# Reading a nanobody interface on a Dictyostelium peptidylprolyl isomerase

The target is a peptidylprolyl isomerase from Dictyostelium, or possibly one domain of it, and belongs to a class of enzymes that speed up cis–trans isomerization of the peptide bond preceding proline. The site is a largely aromatic pocket, built from strands and helices and bordered by loops.

Target sequence: MIGIVSKLIRQGTGKQALKGNLVTVHYTGKLDNNEGKKFDSSRDRSTPFSFVLGNSQVIKGWDEGVLNKKEGDLIELTIPPEFGYGNRAIGPIPAGSTLFFEVELLKVDQK

The binder is a 123-residue nanobody, numbered sequentially along its chain rather than by an antibody scheme.

Starting sequence: QVQLQESGGGLVQAGGSLRVSCAASGRLSRSYTVAWFRQAPGKEREFLAAMRAGGITDYGDSVRGRFTISRDYAKNSVDLQLDGLRPEDTAVYYCAASSGRMLPGLYYDMDYWGQGTQVTVSS

Backbone model:
């Protein structure tokens, strides 16, 4: 696998997310796939997560996977290690892990 | 590789304030996430606040409204203003940093950690 796999689960109708936009999401991250071990979720904290798209504030798979999505989209991303944390182990994430994310795009601020 | 140095700790009376600073060897890139933690004896390390790239800030629940994270461009540091201090805030305060890509659930797994600065709040 040389890139991310993106699957649109629910199509939104809001603003399109472009490089440089501040985007706000809810996410759930799991190892390998949707049936894998959850390692993080913003929903567990009831606090959405914001970042500037295309600015390497998040892993490459997120910058690529969220680009051009619309407010209200619910997507699933499968992210190979080279688009995630590579051969780096981080807490509950082993080195060389494929990551799965469910991402809901809540807001796009085009500034 | 980054070396982090905290400063600004000390002894303060309850109700008082302190400002702790986190400086790095060389310049901290704007793409780094810098976070503050504390650890009291016999307790687990506790997340306090993070400054992410773009100036986005996160706060731990226990300190929301009392502590303020900011970047000091003159000192090339990321500071934590500690207001309304209480004896239970007594701890060693640590800064930590990693290059971007950090999700909040991973803040405890930062790449670089300072040696800490002691904050002691007397009653």
């Amino acid at each position: 696998m040389i890139g991310i796999v993106s699957k649109l689960i629910r199509q939104g109708t809001g603003k399109q997310a472009l490089k440089g936009n501040l985007v706000t999401v809810h996410y759930t991250g799991k190892l390998d796939n949707n049936e894998g071990k959850k390692f993080d979720s913003s929903r567990d904290r009831s606090t959405p997560f914001s970042f500037v798209l295309g600015n390497s504030q998040v892993i490459k798979g997120w910058d690529e996977g969220v680009l051009n999505k619309k407010e209200g989209d619910l997507i699933e991303l499968t992210i190979p290690p080279e688009f995630g944390y590579g051969n780096r182990a981080i807490g509950p994430i082993p080195a060389g892990s494929t990551l799965f994310f469910e991402v809901e795009l809540l807001k796009v601020d085009q500034k | 590789q980054v070396q982090l140095q905290e400063s600004g700790g000390g002894l303060v009376q309850a109700g008082g304030s302190l400002r702790v600073s986190c400086a790095a060897s060389g310049r901290l890139s704007r793409s780094y996430t810098v976070a503050w933690f504390r650890q009291a004896p016999g307790k687990e390390r506790e997340f306090l606040a993070a400054m992410r790239a773009g100036g986005i800030t996160d706060y731990g629940d226990s300190v929301r409204g009392r502590f303020t994270i900011s970047r000091d461009y003159a000192k090339n540091s990321v500071d934590l203003q500690l207001d309304g201090l209480r004896p239970e805030d007594t701890a060693v305060y640590y800064c930590a940093a990693s290059s971007g890509r950090m999700l909040p659930g991973l803040y405890y797994d930062m790449d670089y950690w300072g040696q800490g600065t002691q904050v002691t709040v007397s009653s």

The target's pocket includes Y27, F49, W62 and F101, with the S56–I59 loop and the Y85–I93 stretch around it. The nanobody approaches through CDR2 and CDR3. All structures and binding outcomes here are computer predictions, not measurements. Each variant makes one substitution in the incumbent, the best design so far, and is compared with it.

## The edges of the site

I56→V, in the nanobody's CDR2, is predicted to bind more weakly. The isoleucine only grazes target L22, S50, F51 and Q57, yet with valine the complex cannot be placed reliably. Such faint contacts do not explain why losing one methylene matters.

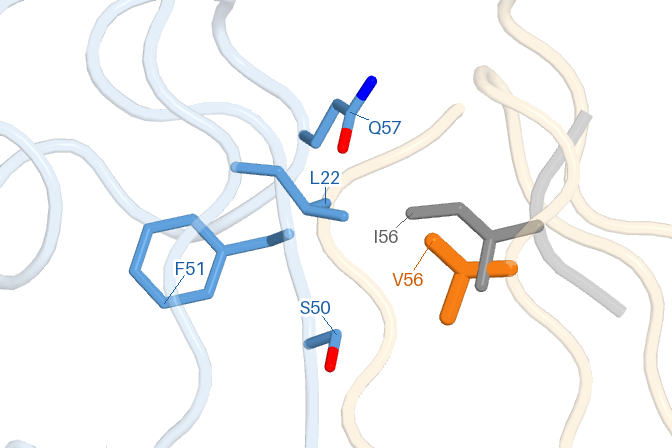
I56→V beside target L22, S50, F51 and Q57, with the old side chain gray, the new one orange and target residues blue. Here and below, any dashes link polar atoms that lie close in one sampled model; some don't hold up in repeat predictions, and the text doesn't count them.

D109→H in CDR3 raises computed binding and becomes the incumbent. Both side chains rest against target G91, so the contacts offer no clear cause. A mostly neutral ring may suit this nonpolar loop better than a carboxylate.

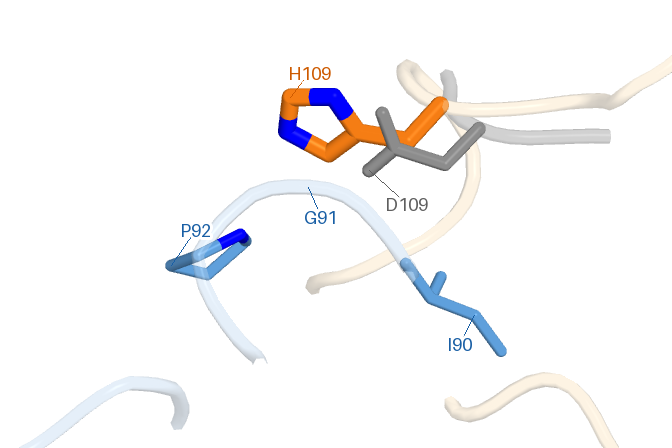
D109→H near target I90, G91 and P92.

With D111→S, also in CDR3, the modelled interaction gets weaker. Aspartate forms a salt bridge with target R88, whereas the short, uncharged serine keeps no stable contact. The lost charge pairing is the likely cost, and D111 stays.

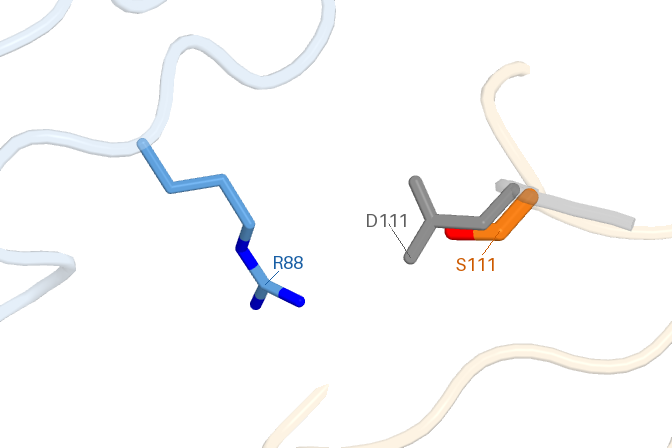
D111→S and target R88.

## CDR3 against the Y85–I93 stretch

L106→V sends predicted affinity far lower. In the incumbent, this leucine lies against target Y85, I90, P92 and I93. Valine touches only I90, apparently lacking the reach to cover the hydrophobic patch.

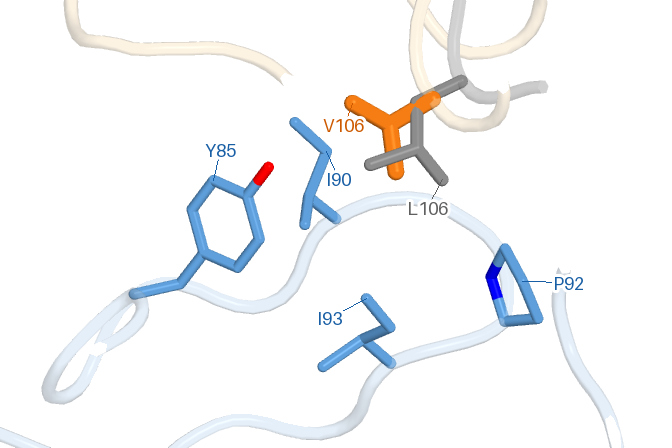
L106→V with target Y85, I90, P92 and I93.

L106→F ranks worse. Phenylalanine keeps all of leucine's partners and adds target F39, so touching more residues is not enough. The flat, rigid ring may fit less comfortably than leucine's branched tip.

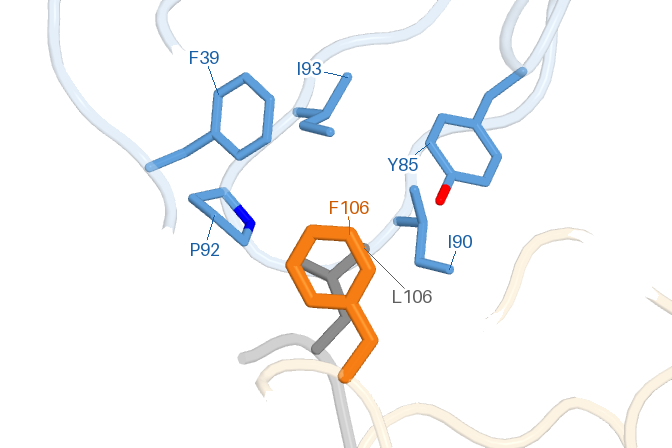
L106→F with target F39, Y85, I90, P92 and I93.

Computed binding also goes down with L106→I. The isomer holds on to target Y85 and I90 but loses P92 and I93. Since size and hydrophobicity hardly change, the position of the branch probably matters.

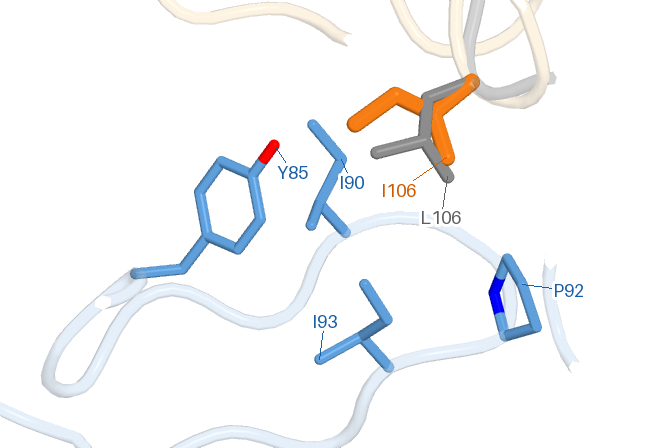
L106→I with target Y85, I90, P92 and I93.

L106→Y is predicted to bind much more weakly. Leucine's packing gives way to a complex with no dependable arrangement, so the new contacts cannot be read. Tyrosine may compound an awkward ring fit with a hydroxyl that needs a partner. L106 is retained.

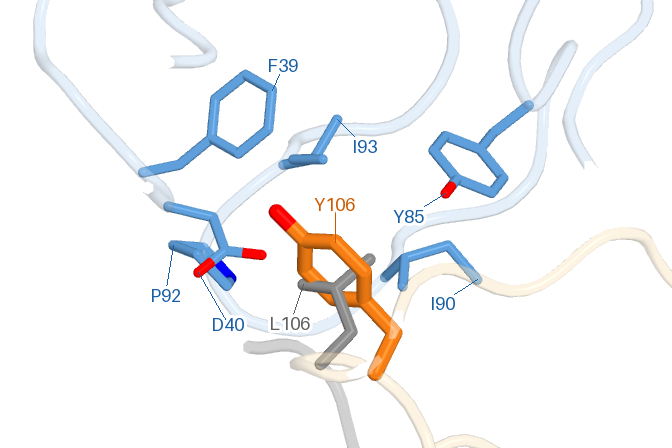
L106→Y with target F39, D40, Y85, I90, P92 and I93.

## CDR2 beside F49

R52→T strengthens the modelled interaction and is carried forward. Arginine leans on target F49 and hydrogen-bonds to the S50 backbone, while threonine makes no lasting contact. Elsewhere, binder I56 now packs against F49 and Q57, although binder A53 loses its backbone hydrogen bond to Q57 and binder R101 loses contact with I59. Removing the long side chain may let CDR2 settle into a better position.

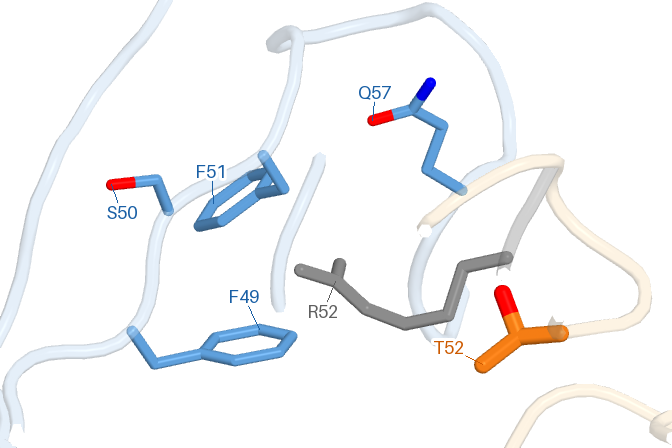
R52→T near target F49, S50, F51 and Q57.

## The CDR3 tip in the pocket

G105→L ranks far worse. Glycine hydrogen-bonds through its backbone to target D40, and the leucine variant yields no trustworthy binding geometry. Plausibly there is no room for a large side chain, or the turn needs a backbone conformation that favors glycine.

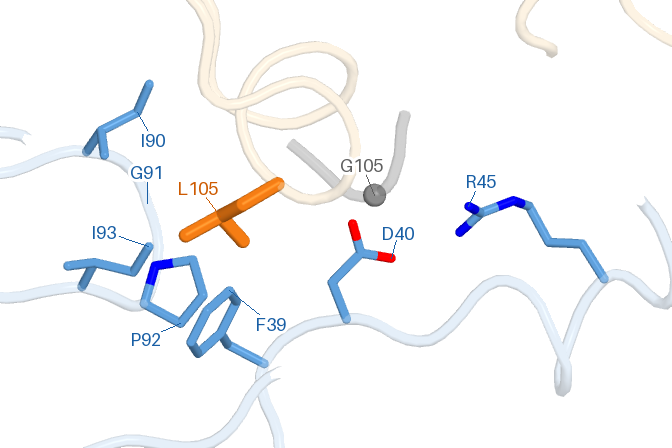
G105→L laid onto the earlier design's pose, with target F39, D40, R45, I90, G91, P92 and I93.

For L103→H, predicted affinity is much lower. Leucine sits among target Y27, F49, W62 and F101. Histidine keeps Y27 and W62, picks up I59 and a hydrogen bond to Y85, and loses F49 and F101. The new bond seems poor compensation for putting a polar ring in an aromatic pocket and giving up that packing.

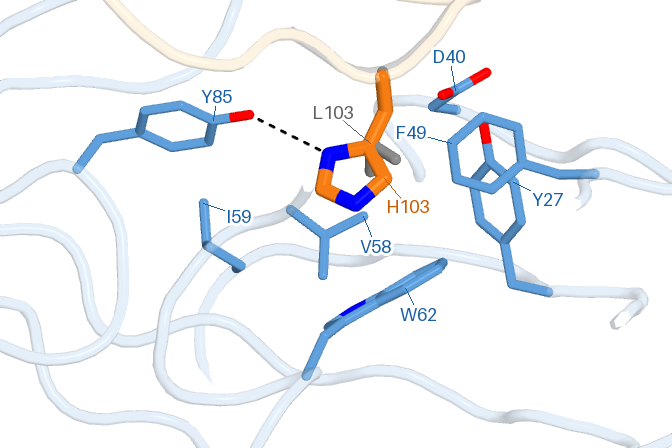
L103→H with target Y27, D40, F49, V58, I59, W62 and Y85.

## CDR3 next to R88

S99→T leaves computed binding about the same, so the incumbent stands. Serine's backbone hydrogen-bonds to target R88. Threonine preserves this and adds a side-chain bond to the same residue, which may be worth little where water competes for it.

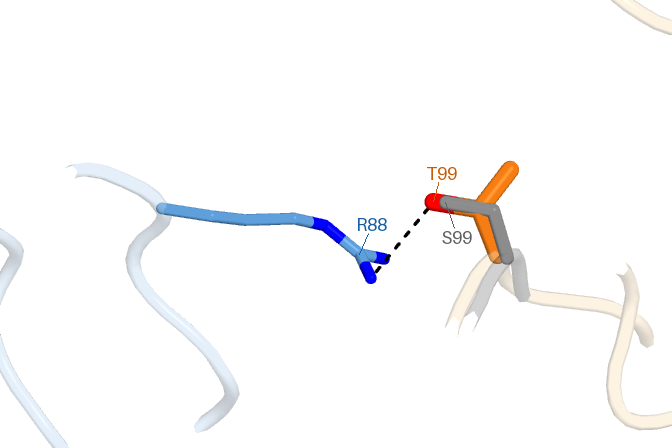
S99→T and target R88.

S99→G is predicted to bind more weakly. The backbone bond to target R88 survives, so the contacts do not account for the drop. Glycine may loosen a loop that serine and threonine both help hold in shape.

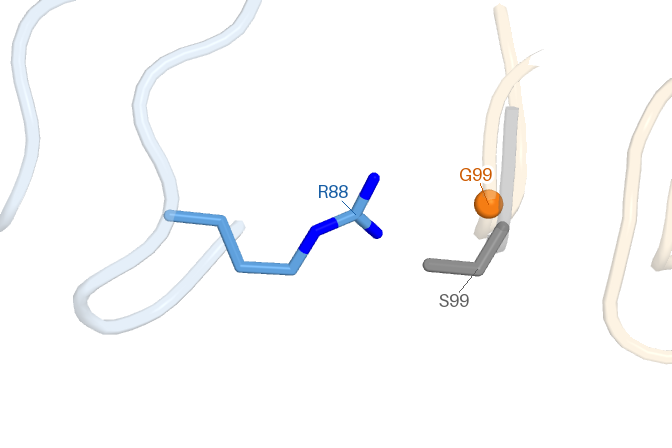
S99→G and target R88.

## Around F49 and the Q57 loop

With I56→Y, the modelled interaction gets far weaker. By now the binder's isoleucine packs against target F49 and Q57, and tyrosine trades both for S50. Alongside the earlier valine result, this suggests a preference for isoleucine's particular size and shape.

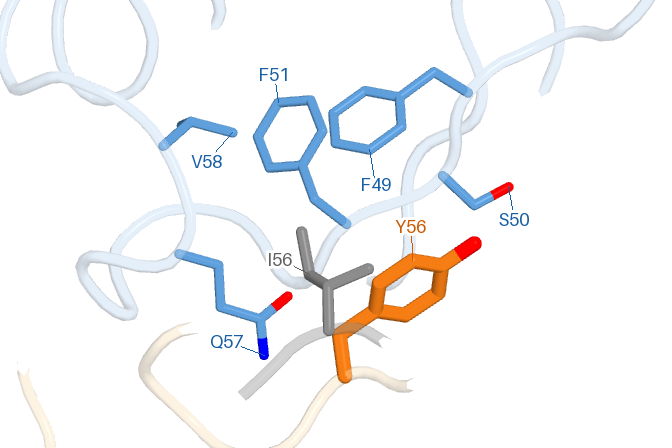
I56→Y with target F49, S50, F51, Q57 and V58.

R101→I in CDR3 is predicted to bind more tightly and becomes the incumbent. Arginine lies along target S56, Q57 and V58, hydrogen-bonding to the S56 backbone and, through its own backbone, to Y85. Isoleucine covers Q57, V58 and I59, with a backbone bond to R88 instead. Binder G54 also gains a backbone bond to Q57. A compact hydrophobic side chain probably suits V58 and I59 better than a long, charged one.

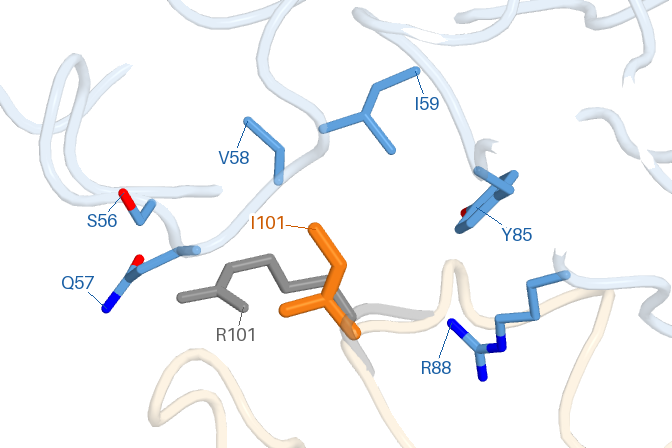
R101→I with target S56, Q57, V58, I59, Y85 and R88.

Computed binding falls steeply with P104→Y. The binder's proline rests on target F49, while the tyrosine variant has no convincing docked position. Added bulk and the loss of proline's backbone constraint could both disturb the CDR3 tip.

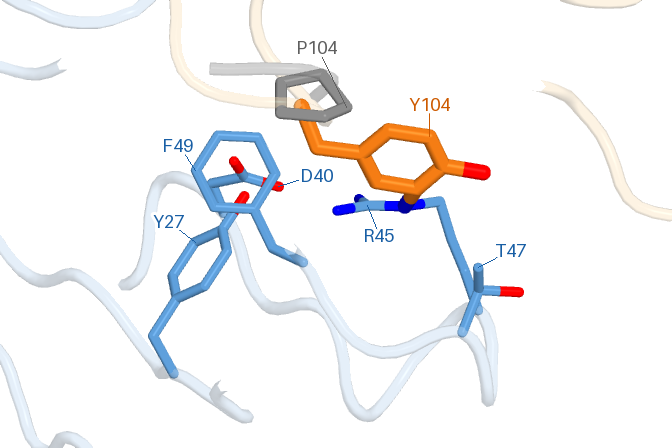
P104→Y with target Y27, D40, R45, T47 and F49.

G54→R in CDR2 ranks far worse. Arginine keeps glycine's backbone bond to target Q57, hydrogen-bonds to N55 and lies against S56. Binder I56 gains F51, and binder I101 gains a backbone bond to Y85 but loses I59. That lost packing, or strain from replacing glycine, may outweigh the added contacts, though the cause is uncertain.

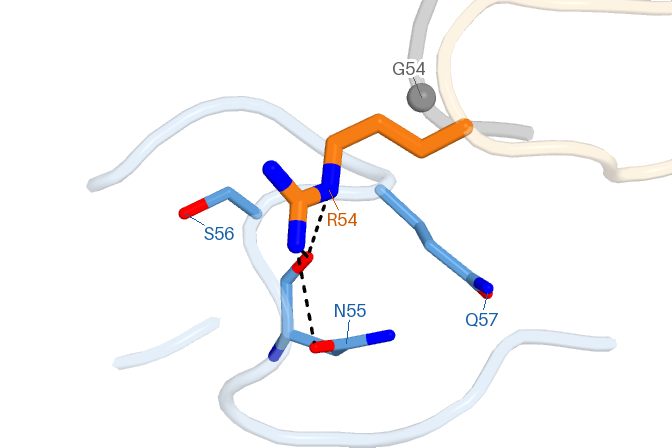
G54→R with target N55, S56 and Q57.

## The whole interface

The best design combines R52→T/R101→I/D109→H. It ranks far better than the start, although its predicted interface is only moderately confident.

Final sequence: QVQLQESGGGLVQAGGSLRVSCAASGRLSRSYTVAWFRQAPGKEREFLAAMTAGGITDYGDSVRGRFTISRDYAKNSVDLQLDGLRPEDTAVYYCAASSGIMLPGLYYHMDYWGQGTQVTVSS

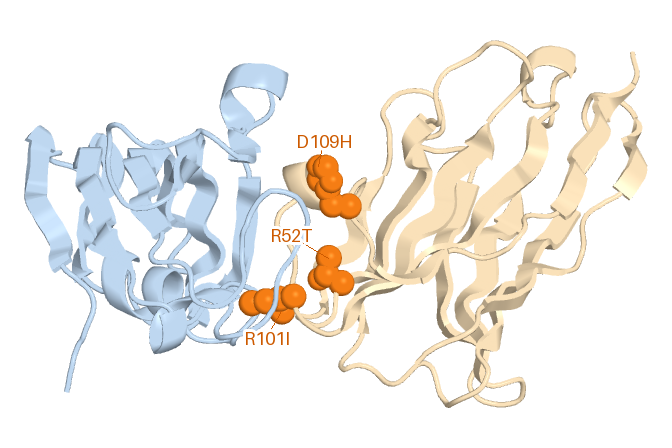
The final complex, with the target pale blue, the binder pale orange and the side chains that differ from the start as orange spheres.

For this target, the predictions favor a hydrophobic CDR3 core: binder L103 in the aromatic pocket, L106 across Y85, I90, P92 and I93, and I101 against Q57, V58 and I59. Binder P104 and G105 connect the leucines while contacting target F49 and D40.

Around that core, they favor histidine over aspartate at binder position 109, beside target G91 and P92, and serine or threonine at 99, beside R88. Aspartate is preferred to serine at 111, although its salt bridge is not among the final model's contacts. In CDR2, they favor threonine over arginine at 52, glycine at 54 and isoleucine at 56, against target F49 and Q57.

The changes to avoid, by these predictions, are a polar ring at binder position 103, shorter, β-branched or aromatic residues at 106, bulky replacements at 54, 104 or 105, valine or tyrosine at 56, and glycine at 99. Added hydrogen bonds appear to count for less here than well-fitted hydrophobic packing.